Target: antitoxin Xre/MbcA/ParS-like toxin-binding domain-containing protein from Caulobacter henricii (possibly one domain of it): MRTMSRCMNADLDQAHDAELLLASGRALSGSELASTVQQIADRSGDILGSKEHAYTWLQSHLIPAFGGKTAQQIIAQGWGQAILDYLDELRYGGRG

Starting antibody, heavy and light variable domains, each numbered sequentially along its chain: VH: EVQLQESGAELVRPGTSVKMSCKAAGYTSRLRYFGWVKQRPGHGLEWIGDILNMIGITNYNEKFKGKATLTADTSSSTAYMQLSSLTSEDSALYYCARLDLLIPRVFDYWGQGTLVTVSA VL: DIVMTQSPASLSASVGETVTITCRASENIDDELTWYQQKQGKSPQLLVYNADNLFEGVPSRFSGSGSGTQFSLKINSLQPEDFGSYYCQHGLEYPLTFGTGTKLEIK

Co-folded model of the target and the binder:
């Protein structure tokens, strides 16, 4: 992955890479899914208690707004950005 | 503040289809749940269905399955409803409304309504 | 489907009076009851959610109460802008259904 890190990162800058993975609609599985879930968990400890609690929440909490699916299930479908938006709603109360 | 702008009135013939739109503005969040509600004189308010934009998760009132098709465009914060095989029973005022994400199944902001008139 | 029935169907009152509108659910809906106001020629507006929570910006003269199958909306000291129709709606499960409506008219 060193060549990919250098070449692919030139085409996939940090913000662009995150947007593509989190809003692609492309199914994620295996290590790619696990890494994405961990990245979102690392960013969510402030509202979900801790990074460890956030990780558990993403894996197991059923979310009515997503048809009773877990965050991990939505992320696996390529829609991690929707989970980040939902967490922002929790963080800020959905108020203008 | 949240604002929902619906497309203009439609005068259409029986047997055709109509597609109306609902555009949201006011909040910075891109994730929006859009509901659709039918209002006819003497029939009160009827929930048609709702759609979560971005992902396209839909929920339909069984009464409107096959009649209504809900879609959404994440890039423009716009939701759409298509009504097919129109009859006089479909003449109504159609509201879009935002459902609250945190308190589910509550319509916190409503559009101005789209009047559909089905005329032979 | 959960049937929501409102009473009275219409009500006449004067500015300054206090009125109460009721909503009955055909099944227990816990506190998942929402009230909307629809002024003549306008779209509905959220007043109260989860039976007794006032939506932001709604005047404090409005209050909701109830749980289970019986719910009430109380309007203290009616103002001219309060006249219109009021609808309850349950959020317990799909399909979402609205009450039959209560028309509040100026006496």
């Amino acid at each position: 992955m060193r060549t990919m890190s250098r070449c692919m990162n030139a085409d996939l800058d940090q913000a662009h890479d995150a947007e593509l993975l989190l809003a692609s609609g492309r199914a994620l599985s295996g290590s790619e899914l696990a890494s994405t879930v961990q990245q979102i968990a690392d960013r969510s400890g402030d509202i979900l208690g801790s990074k460890e609690h956030a990780y558990t929440w993403l894996q197991s909490h059923l979310i009515p707004a997503f048809g009773g699916k877990t965050a991990q299930q939505i992320i696996a479908q390529g829609w991690g950005q929707a989970i980040l938006d939902y967490l922002d709603e929790l963080r800020y109360g959905g108020r203008g | 503040e949240v604002q929902l702008q619906e497309s203009g009135a439609e005068l259409v013939r029986p047997g055709t289809s109509v597609k109306m739109s609902c555009k949201a503005a006011g909040y910075t969040s891109r994730l929006r749940y859009f509901g659709w509600v039918k209002q006819r004189p003497g029939h009160g308010l009827e929930w048609i269905g709702d759609i979560l934009n971005m992902i396209g998760i839909t929920n339909y009132n069984e009464k409107f399955k096959g009649k209504a098709t809900l879609t959404a465009d994440t890039s423009s914060s716009t939701a759409y409803m298509q009504l097919s095989s129109l009859t006089s029973e479909d003449s109504a005022l159609y509201y879009c409304a935002r459902l609250d994400l945190l308190i589910p199944r509550v319509f916190d902001y409503w559009g101005q309504g789209t009047l559909v008139t089905v005329s032979a | 489907d959960i049937v929501m029935t409102q009473s009275p169907a219409s009500l006449s009152a004067s500015v300054g009076e206090t009125v109460t509108i009721t909503c009955r659910a055909s099944e227990n809906i816990d506190d998942e009851l929402t009230w909307y106001q629809q002024k003549q020629g306008k779209s509905p507006q959220l007043l109260v959610y989860n039976a007794d929570n006032l939506f932001e910006g709604v005047p404090s003269r409005f209050s909701g109460s109830g749980s289970g199958t019986q719910f009430s909306l109380k309007i203290n000291s009616l103002q001219p802008e309060d006249f219109g129709s009021y609808y309850c709606q349950h959020g317990l499960e799909y399909p979402l259904t609205f009450g039959t409506g209560t028309k509040l008219e100026i006496k």

Both the structures and the outcomes below are computed, by predicting each complex and scoring its binding interface; nothing here has been measured.

## Round 1: heavy I55→L

True or false: compared with the parent, here the starting antibody, heavy I55→L changes binding to the target very little.

Prediction: False; binding deteriorates. The parent stays as it is.

Heavy I55 sits in the second CDR loop, against target F66, W79 and A82. Leucine, an isomer of the same size and greasiness, keeps F66 and W79 but trades A82 for I74. That is a shift in contacts rather than a loss, so the contacts alone do not settle why the mutation is expected to hurt.

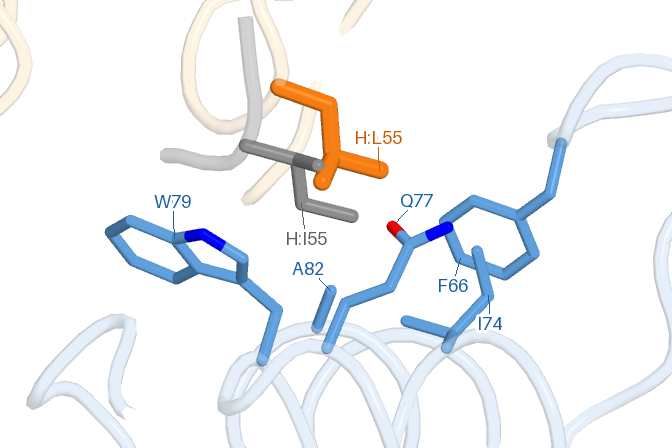
Close-up of heavy I55→L with target F66, I74, Q77, W79 and A82; the old side chain is gray, the new one orange and the target's residues blue. These views use one predicted model apiece and draw its polar contacts as dashes; only those that persist from model to model count as bonds in the text.

## Round 2: heavy M54→R

Say what heavy M54→R does to the interaction with the target.

Prediction: It loosens the interaction, by a large margin. The parent is unchanged.

Heavy M54, next door in the same loop, lies against target W79, Q81 and A82. The arginine has no reliably predicted position, so its new contacts cannot be described. A likely reason for the drop is that a flexible, nonpolar side chain gives way to a charged one beside the largely nonpolar surface of W79 and A82.

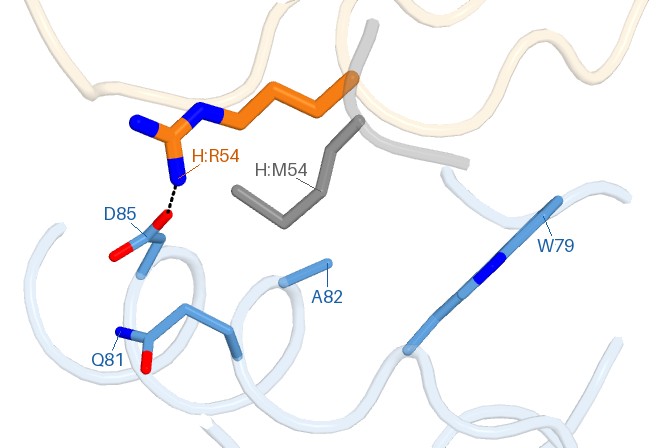
Close-up of heavy M54→R with target W79, Q81, A82 and D85.

## Round 3: heavy L31→W

Would ordering heavy L31→W give me a better binder than the parent?

Prediction: No, a much worse binder. The parent carries on as before.

Heavy L31 is in the first CDR loop and touches target F66, A82, D85 and Y86, a mostly nonpolar set with one acid at its side. Tryptophan is greasy too, but far bulkier, and its placement is not predicted with confidence. The probable problem is size: a space that suits leucine may not admit a double ring.

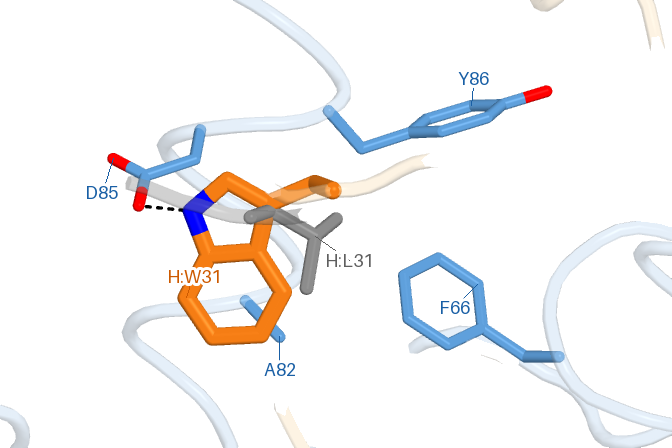
Close-up of heavy L31→W with target F66, A82, D85 and Y86.

## Round 4: heavy M54→R, L102→V and D108→V

My supervisor asked me to check this, so I would be grateful for your help: is the version with heavy M54→R, L102→V and D108→V a better binder than the parent?

Prediction: No, it's a poorer binder. None of the three mutations is kept.

M54 has the contacts described in round 2. Heavy L102, in the third CDR loop, reaches target Y86, E89 and L90, while heavy D108 has no steady contact with the target. None of the new side chains is confidently placed. M54→R is predicted to be harmful by itself on this same parent, so it probably contributes here. The shares of L102→V and D108→V remain unknown.

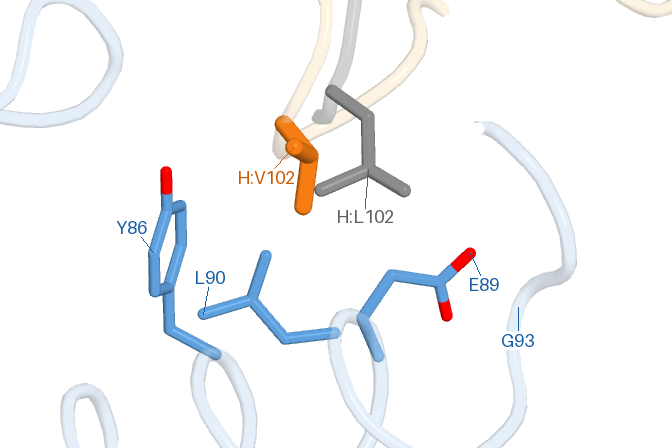
Close-up of heavy L102→V with target Y86, E89, L90 and G93.

## Round 5: heavy L52→W

Could heavy L52→W boost the binder's affinity for the target?

Prediction: No, it likely reduces binding, and severely. The parent stands.

Heavy L52, in the second CDR loop, rests against target F66. An aromatic ring facing another aromatic ring can look attractive on paper, yet the tryptophan has no dependable predicted position. As at position 31, excess bulk is the likeliest explanation, though it remains an inference.

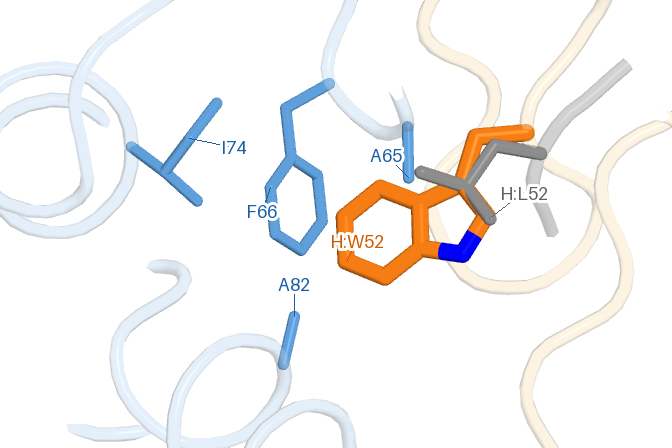
Close-up of heavy L52→W with target A65, F66, I74 and A82.

## Round 6: heavy L31→S

True or false: compared with the parent, heavy L31→S changes binding to the target very little.

Prediction: False; binding deteriorates sharply. L31 remains in the parent.

This is the position of round 3, now made smaller and polar instead of larger. Leucine's contacts with target F66, A82, D85 and Y86 depend on a side chain that serine mostly lacks, and the serine is not confidently placed. The likely cost is lost nonpolar contact. Taken with the tryptophan result, this suggests that both size and greasiness matter at position 31.

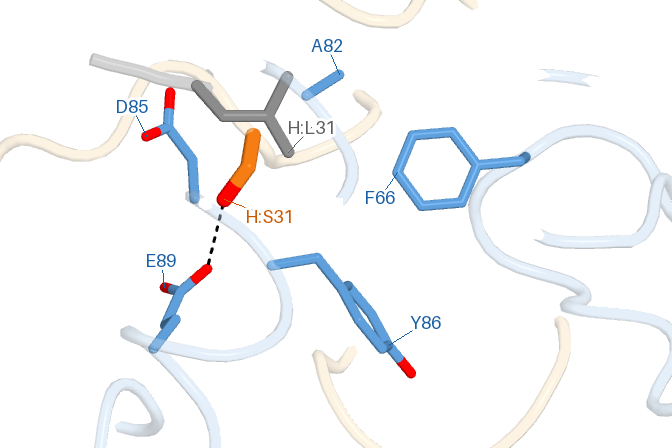
Close-up of heavy L31→S with target F66, A82, D85, Y86 and E89.

## Round 7: heavy I55→P

Say what heavy I55→P does to the interaction with the target.

Prediction: It tightens the interaction, by a large margin. P55 is carried forward, and this design becomes the parent.

Isoleucine touches target F66, W79 and A82; proline touches F66, I74 and W79. Those are the same residues the leucine of round 1 reached, and leucine was predicted to hurt, so the local contacts cannot explain the gain. One possibility is proline's rigidity, which could hold the loop in a shape ready to bind. Elsewhere, heavy L101 now also meets target Y86 and heavy P104 meets target P64, while heavy Y27 lets go of target G96.

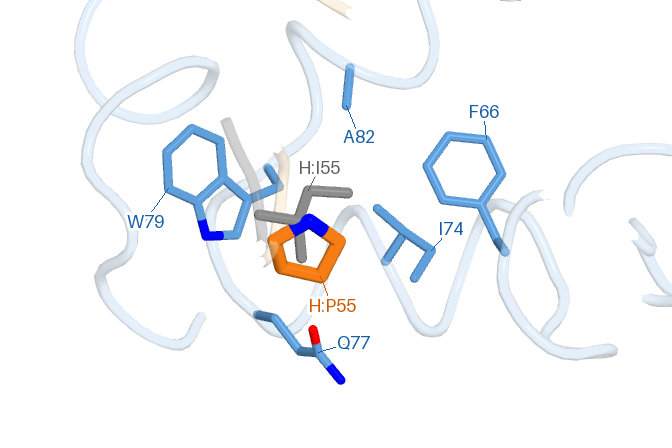
Close-up of heavy I55→P with target F66, I74, Q77, W79 and A82.

## Round 8: heavy L52→S

Would ordering heavy L52→S give me a better binder than the parent, which now carries P55?

Prediction: No, a much worse binder. L52 stays.

The parent's leucine lies against target F66. The serine side chain instead hydrogen-bonds to the backbone of target A65. Other polar contacts appear too: heavy R30 forms a salt bridge with target D85, and the heavy Y33 side chain hydrogen-bonds to the backbone of target P64 while also resting against that residue. The prediction is still poor, which suggests that these gains do not repay the nonpolar contact lost at F66.

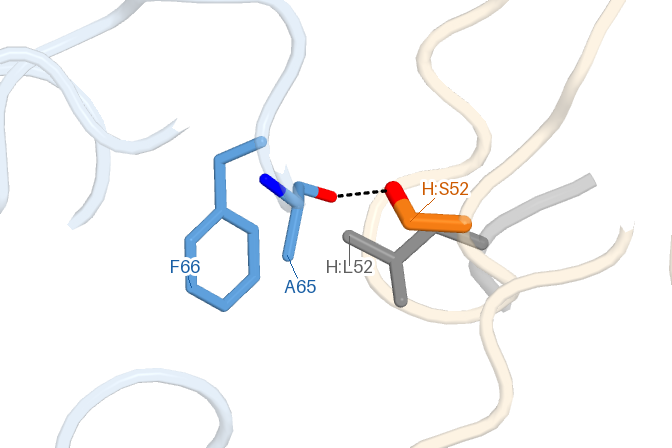
Close-up of heavy L52→S with target A65 and F66.

## Round 9: heavy L52→S, L101→I and L102→M

My supervisor has sent another one, and I would be grateful for your help: is the version with heavy L52→S, L101→I and L102→M a better binder than the parent?

Prediction: No, it's a far poorer binder. The parent keeps all three leucines.

In the parent, L52 meets target F66, L101 meets Y86 and E89, and L102 meets Y86, E89 and L90. No replacement has a trustworthy position. L52→S is predicted to do great damage alone, so it may account for much of this result. Whether L101→I and L102→M help, hurt or do nothing cannot be told from this combination.

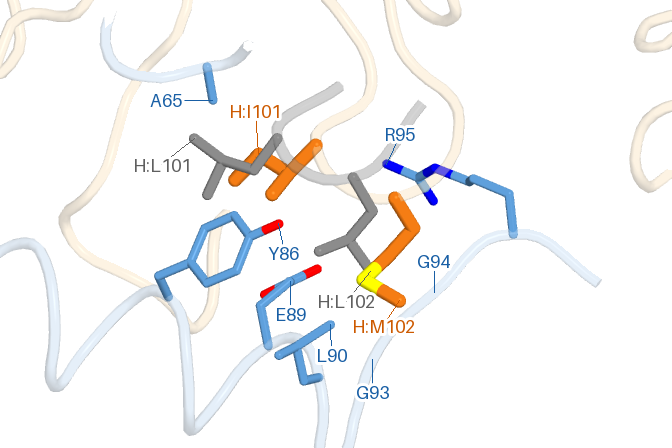
Close-up of heavy L102→M and L101→I with target A65, Y86, E89, L90, G93, G94 and R95.

## Round 10: heavy L31→V

Could heavy L31→V boost the binder's affinity for the target?

Prediction: No, it likely reduces binding. The parent is retained.

Valine is nonpolar like leucine but shorter. It keeps target F66, A82 and D85, loses Y86, and makes a hydrogen bond from its backbone to D85. Around it, heavy P55 loses F66, heavy L101 loses E89, and heavy R98 comes close to target R95, which carries the same charge. The simplest inference is that valine falls a little short at this position.

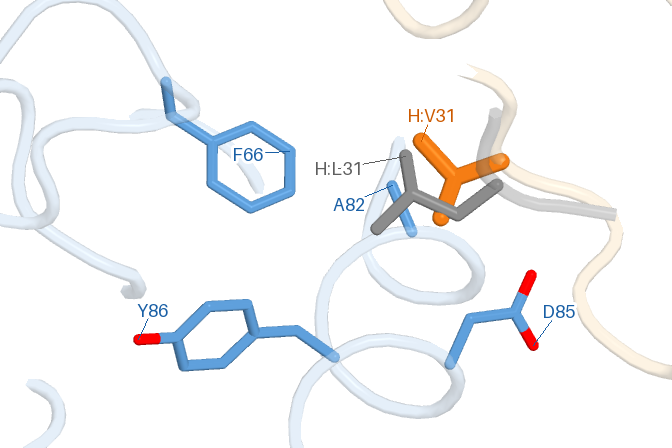
Close-up of heavy L31→V with target F66, A82, D85 and Y86.

## Round 11: heavy S29→A, Y33→D and I57→W

True or false: compared with the parent, heavy S29→A, Y33→D and I57→W together change binding to the target very little.

Prediction: False; binding deteriorates badly. None of these mutations is kept.

In the parent, heavy S29 touches target D85, heavy Y33 touches A65, and heavy I57 touches F66. None of the new side chains is confidently placed. Y33→D puts a charge where an aromatic ring met alanine, and I57→W adds considerable bulk beside F66. Either could be costly, but the three were not separated, so no single one can be blamed.

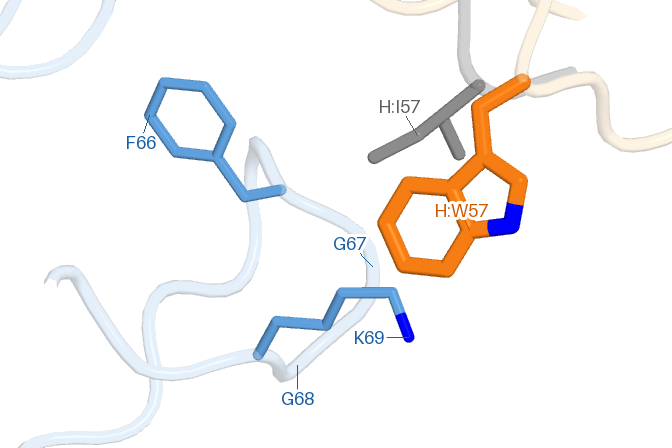
Close-up of heavy I57→W, laid onto the earlier design's pose, with target F66, G67, G68 and K69.

## Round 12: heavy L102→F

Say what heavy L102→F does to the interaction with the target.

Prediction: Nothing notable; the interaction holds. The parent keeps L102.

Phenylalanine touches the same target residues as leucine: Y86, E89 and L90. Heavy S29 also gains a hydrogen bond to target E89, with no clear overall benefit. Both side chains are large and nonpolar, which probably explains why one can stand in for the other.

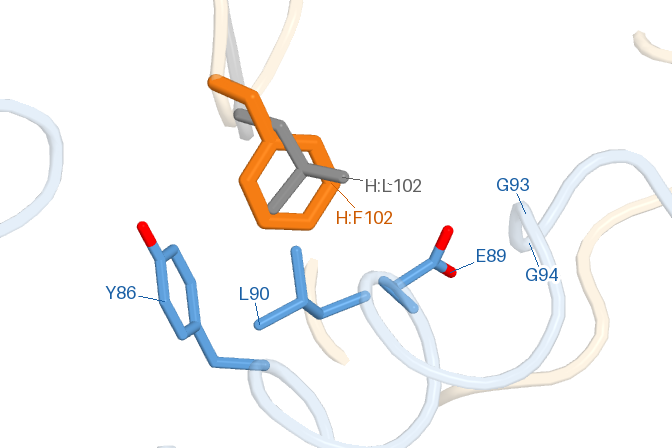
Close-up of heavy L102→F with target Y86, E89, L90, G93 and G94.

## Round 13: heavy M54→E

Would ordering heavy M54→E give me a better binder than the parent?

Prediction: No, a worse binder. M54 stays.

The parent's methionine touches target W79 and A82. Glutamate keeps W79, loses A82, and brings its negative charge near target D85, also negative. In addition, heavy L31 loses F66, and heavy R98 sits near the like-charged target R95. Arginine was predicted to fail here as well, so the broader inference is that this spot disfavors charge of either sign.

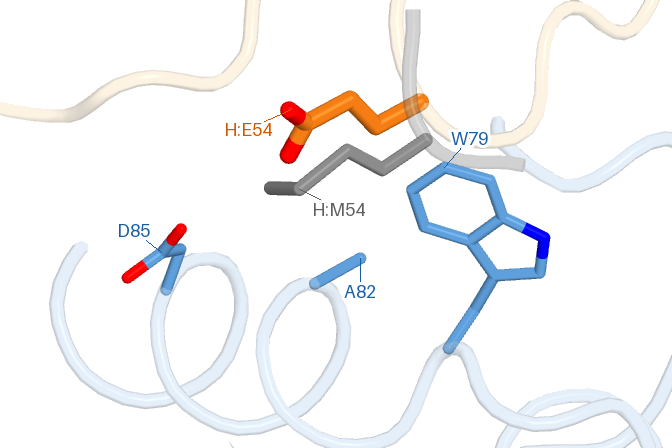
Close-up of heavy M54→E with target W79, A82 and D85.

## Round 14: heavy S29→T

One more check for my supervisor, with thanks for your help: is the heavy S29→T version a better binder than the parent?

Prediction: No, they're on par. The parent keeps S29.

Serine and threonine both touch target D85. They share a hydroxyl group and differ by one methyl, so a small effect is unsurprising. Heavy D100 gains a salt bridge with target R95 in this model, yet the overall prediction hardly moves.

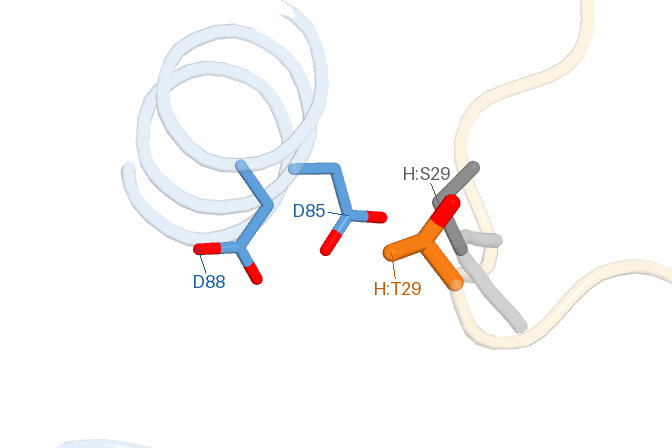
Close-up of heavy S29→T with target D85 and D88.

## Round 15: heavy I57→T, L101→F and P104→Q

Could heavy I57→T, L101→F and P104→Q together boost the binder's affinity for the target?

Prediction: No, they likely reduce binding, and by a lot. All three are dropped.

Heavy F101 still meets target Y86 and E89, as leucine did, and heavy Q104 still meets P64, as proline did. Position 57 changes more: isoleucine's contact with target F66 becomes only a slight touch on F66 and G67. Heavy L102, itself unmutated, loses Y86 and E89. The weaker nonpolar contact is a plausible cause, but the responsible mutation is not isolated.

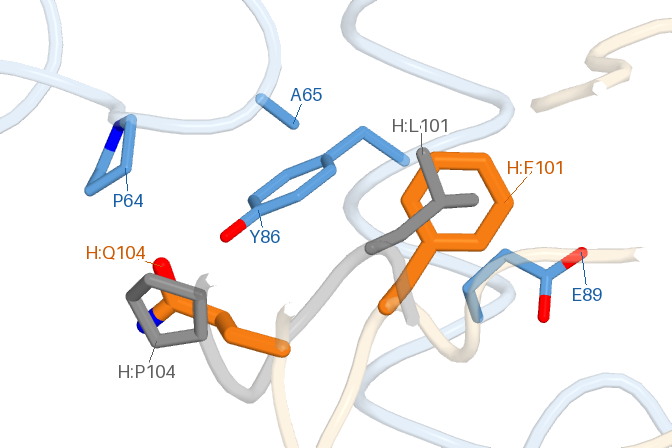
Close-up of heavy L101→F and P104→Q with target P64, A65, Y86 and E89.

## Round 16: heavy R32→M, Y33→L and I103→N

True or false: compared with the parent, heavy R32→M, Y33→L and I103→N together change binding to the target very little.

Prediction: False; binding improves. All three mutations are carried forward with P55, and this design becomes the parent.

The direct contacts do not explain the gain. Heavy position 32 has no steady target contact before or after, L33 gives up the tyrosine's contact with target A65, and N103 makes only a slight touch on R95. Nearby, heavy R30 forms a salt bridge with target D85 and heavy P104 adds A65, while heavy D100 comes near the like-charged E89. The salt bridge may help, but it also appeared in the poor L52→S model, so it is no guarantee. Credit belongs to the trio as a whole.

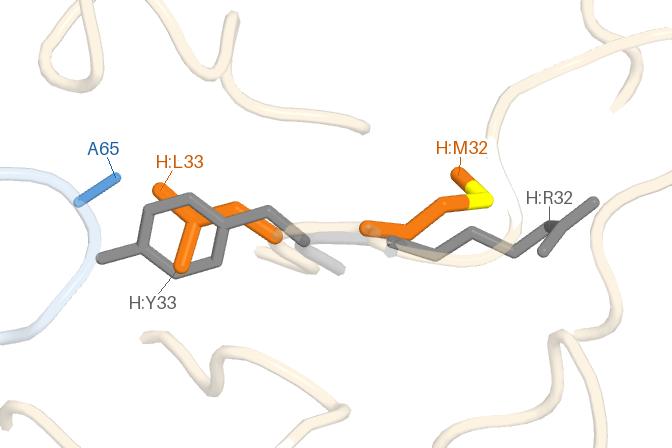
Close-up of heavy Y33→L and R32→M with target A65.

## Round 17: heavy L31→K

Say what heavy L31→K does to the interaction with the target.

Prediction: It loosens the interaction, by a large margin. The parent stays as round 16 left it.

Leucine again touches target F66, A82, D85 and Y86. Lysine could in principle attract the acidic D85, but its position is not confidently predicted and no such pairing can be claimed. The likely cost is placing a charged side chain where a nonpolar one meets F66, A82 and Y86.

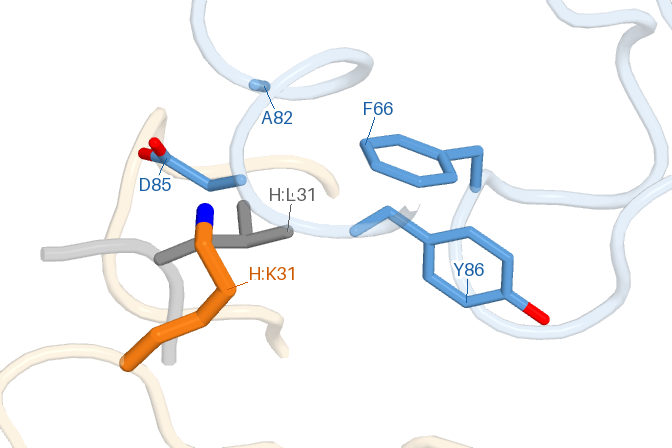
Close-up of heavy L31→K with target F66, A82, D85 and Y86.

## The final design

The best design overall is the one from round 16, with heavy R32→M, Y33→L, I55→P and I103→N and an unchanged light chain. It is predicted to be far better than the starting antibody.

Final design, heavy and light variable domains: VH: EVQLQESGAELVRPGTSVKMSCKAAGYTSRLMLFGWVKQRPGHGLEWIGDILNMPGITNYNEKFKGKATLTADTSSSTAYMQLSSLTSEDSALYYCARLDLLNPRVFDYWGQGTLVTVSA VL: DIVMTQSPASLSASVGETVTITCRASENIDDELTWYQQKQGKSPQLLVYNADNLFEGVPSRFSGSGSGTQFSLKINSLQPEDFGSYYCQHGLEYPLTFGTGTKLEIK

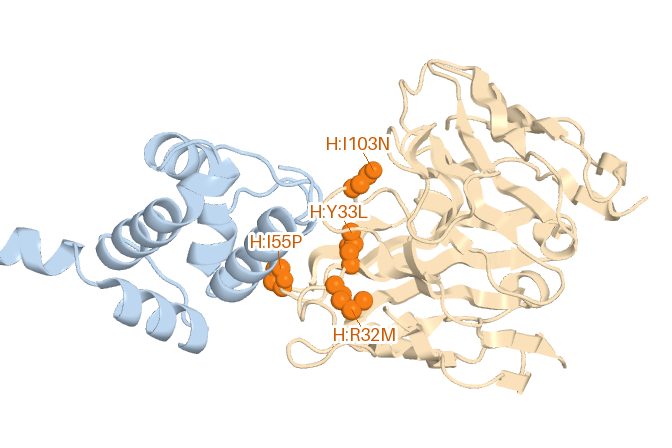
The whole final complex, target in pale blue and binder in pale orange, with the side chains that differ from the start shown as orange spheres.

## What this target wants from a binder

The predictions favor a heavy chain that presents a snug, nonpolar surface to target F66, W79, A82 and Y86. Heavy position 31 is the most thoroughly tested. Leucine is preferred there: valine is worse, and serine, lysine and tryptophan are much worse. Position 52 also favors leucine against F66, with both serine and tryptophan predicted to be very costly. Position 54 favors uncharged methionine near W79 and A82, since arginine and glutamate both lose.

At position 55, proline is strongly favored over isoleucine, and leucine is worse than isoleucine. Loop shape may matter there as much as contact. Position 57 probably suits a mid-sized nonpolar side chain facing F66, but its variants were tried only in combinations.

In the third CDR loop, position 102 accepts leucine or phenylalanine against target Y86, E89 and L90. Leucine at 101 and proline at 104 serve in the final design, though their alternatives were never tested alone. Position 29 tolerates serine or threonine.

Charge seems best kept to the rim, where it can find a partner: in the final model, heavy R30 pairs with target D85 and heavy D100 with target R95, although D100 also lies near the like-charged E89. The benefit of M32, L33 and N103 is predicted only for the three together. What the predictions advise against is charge at positions 31 and 54, serine at 31 and 52, tryptophan at those same two positions, and trading nonpolar contact with F66 for a few new polar bonds.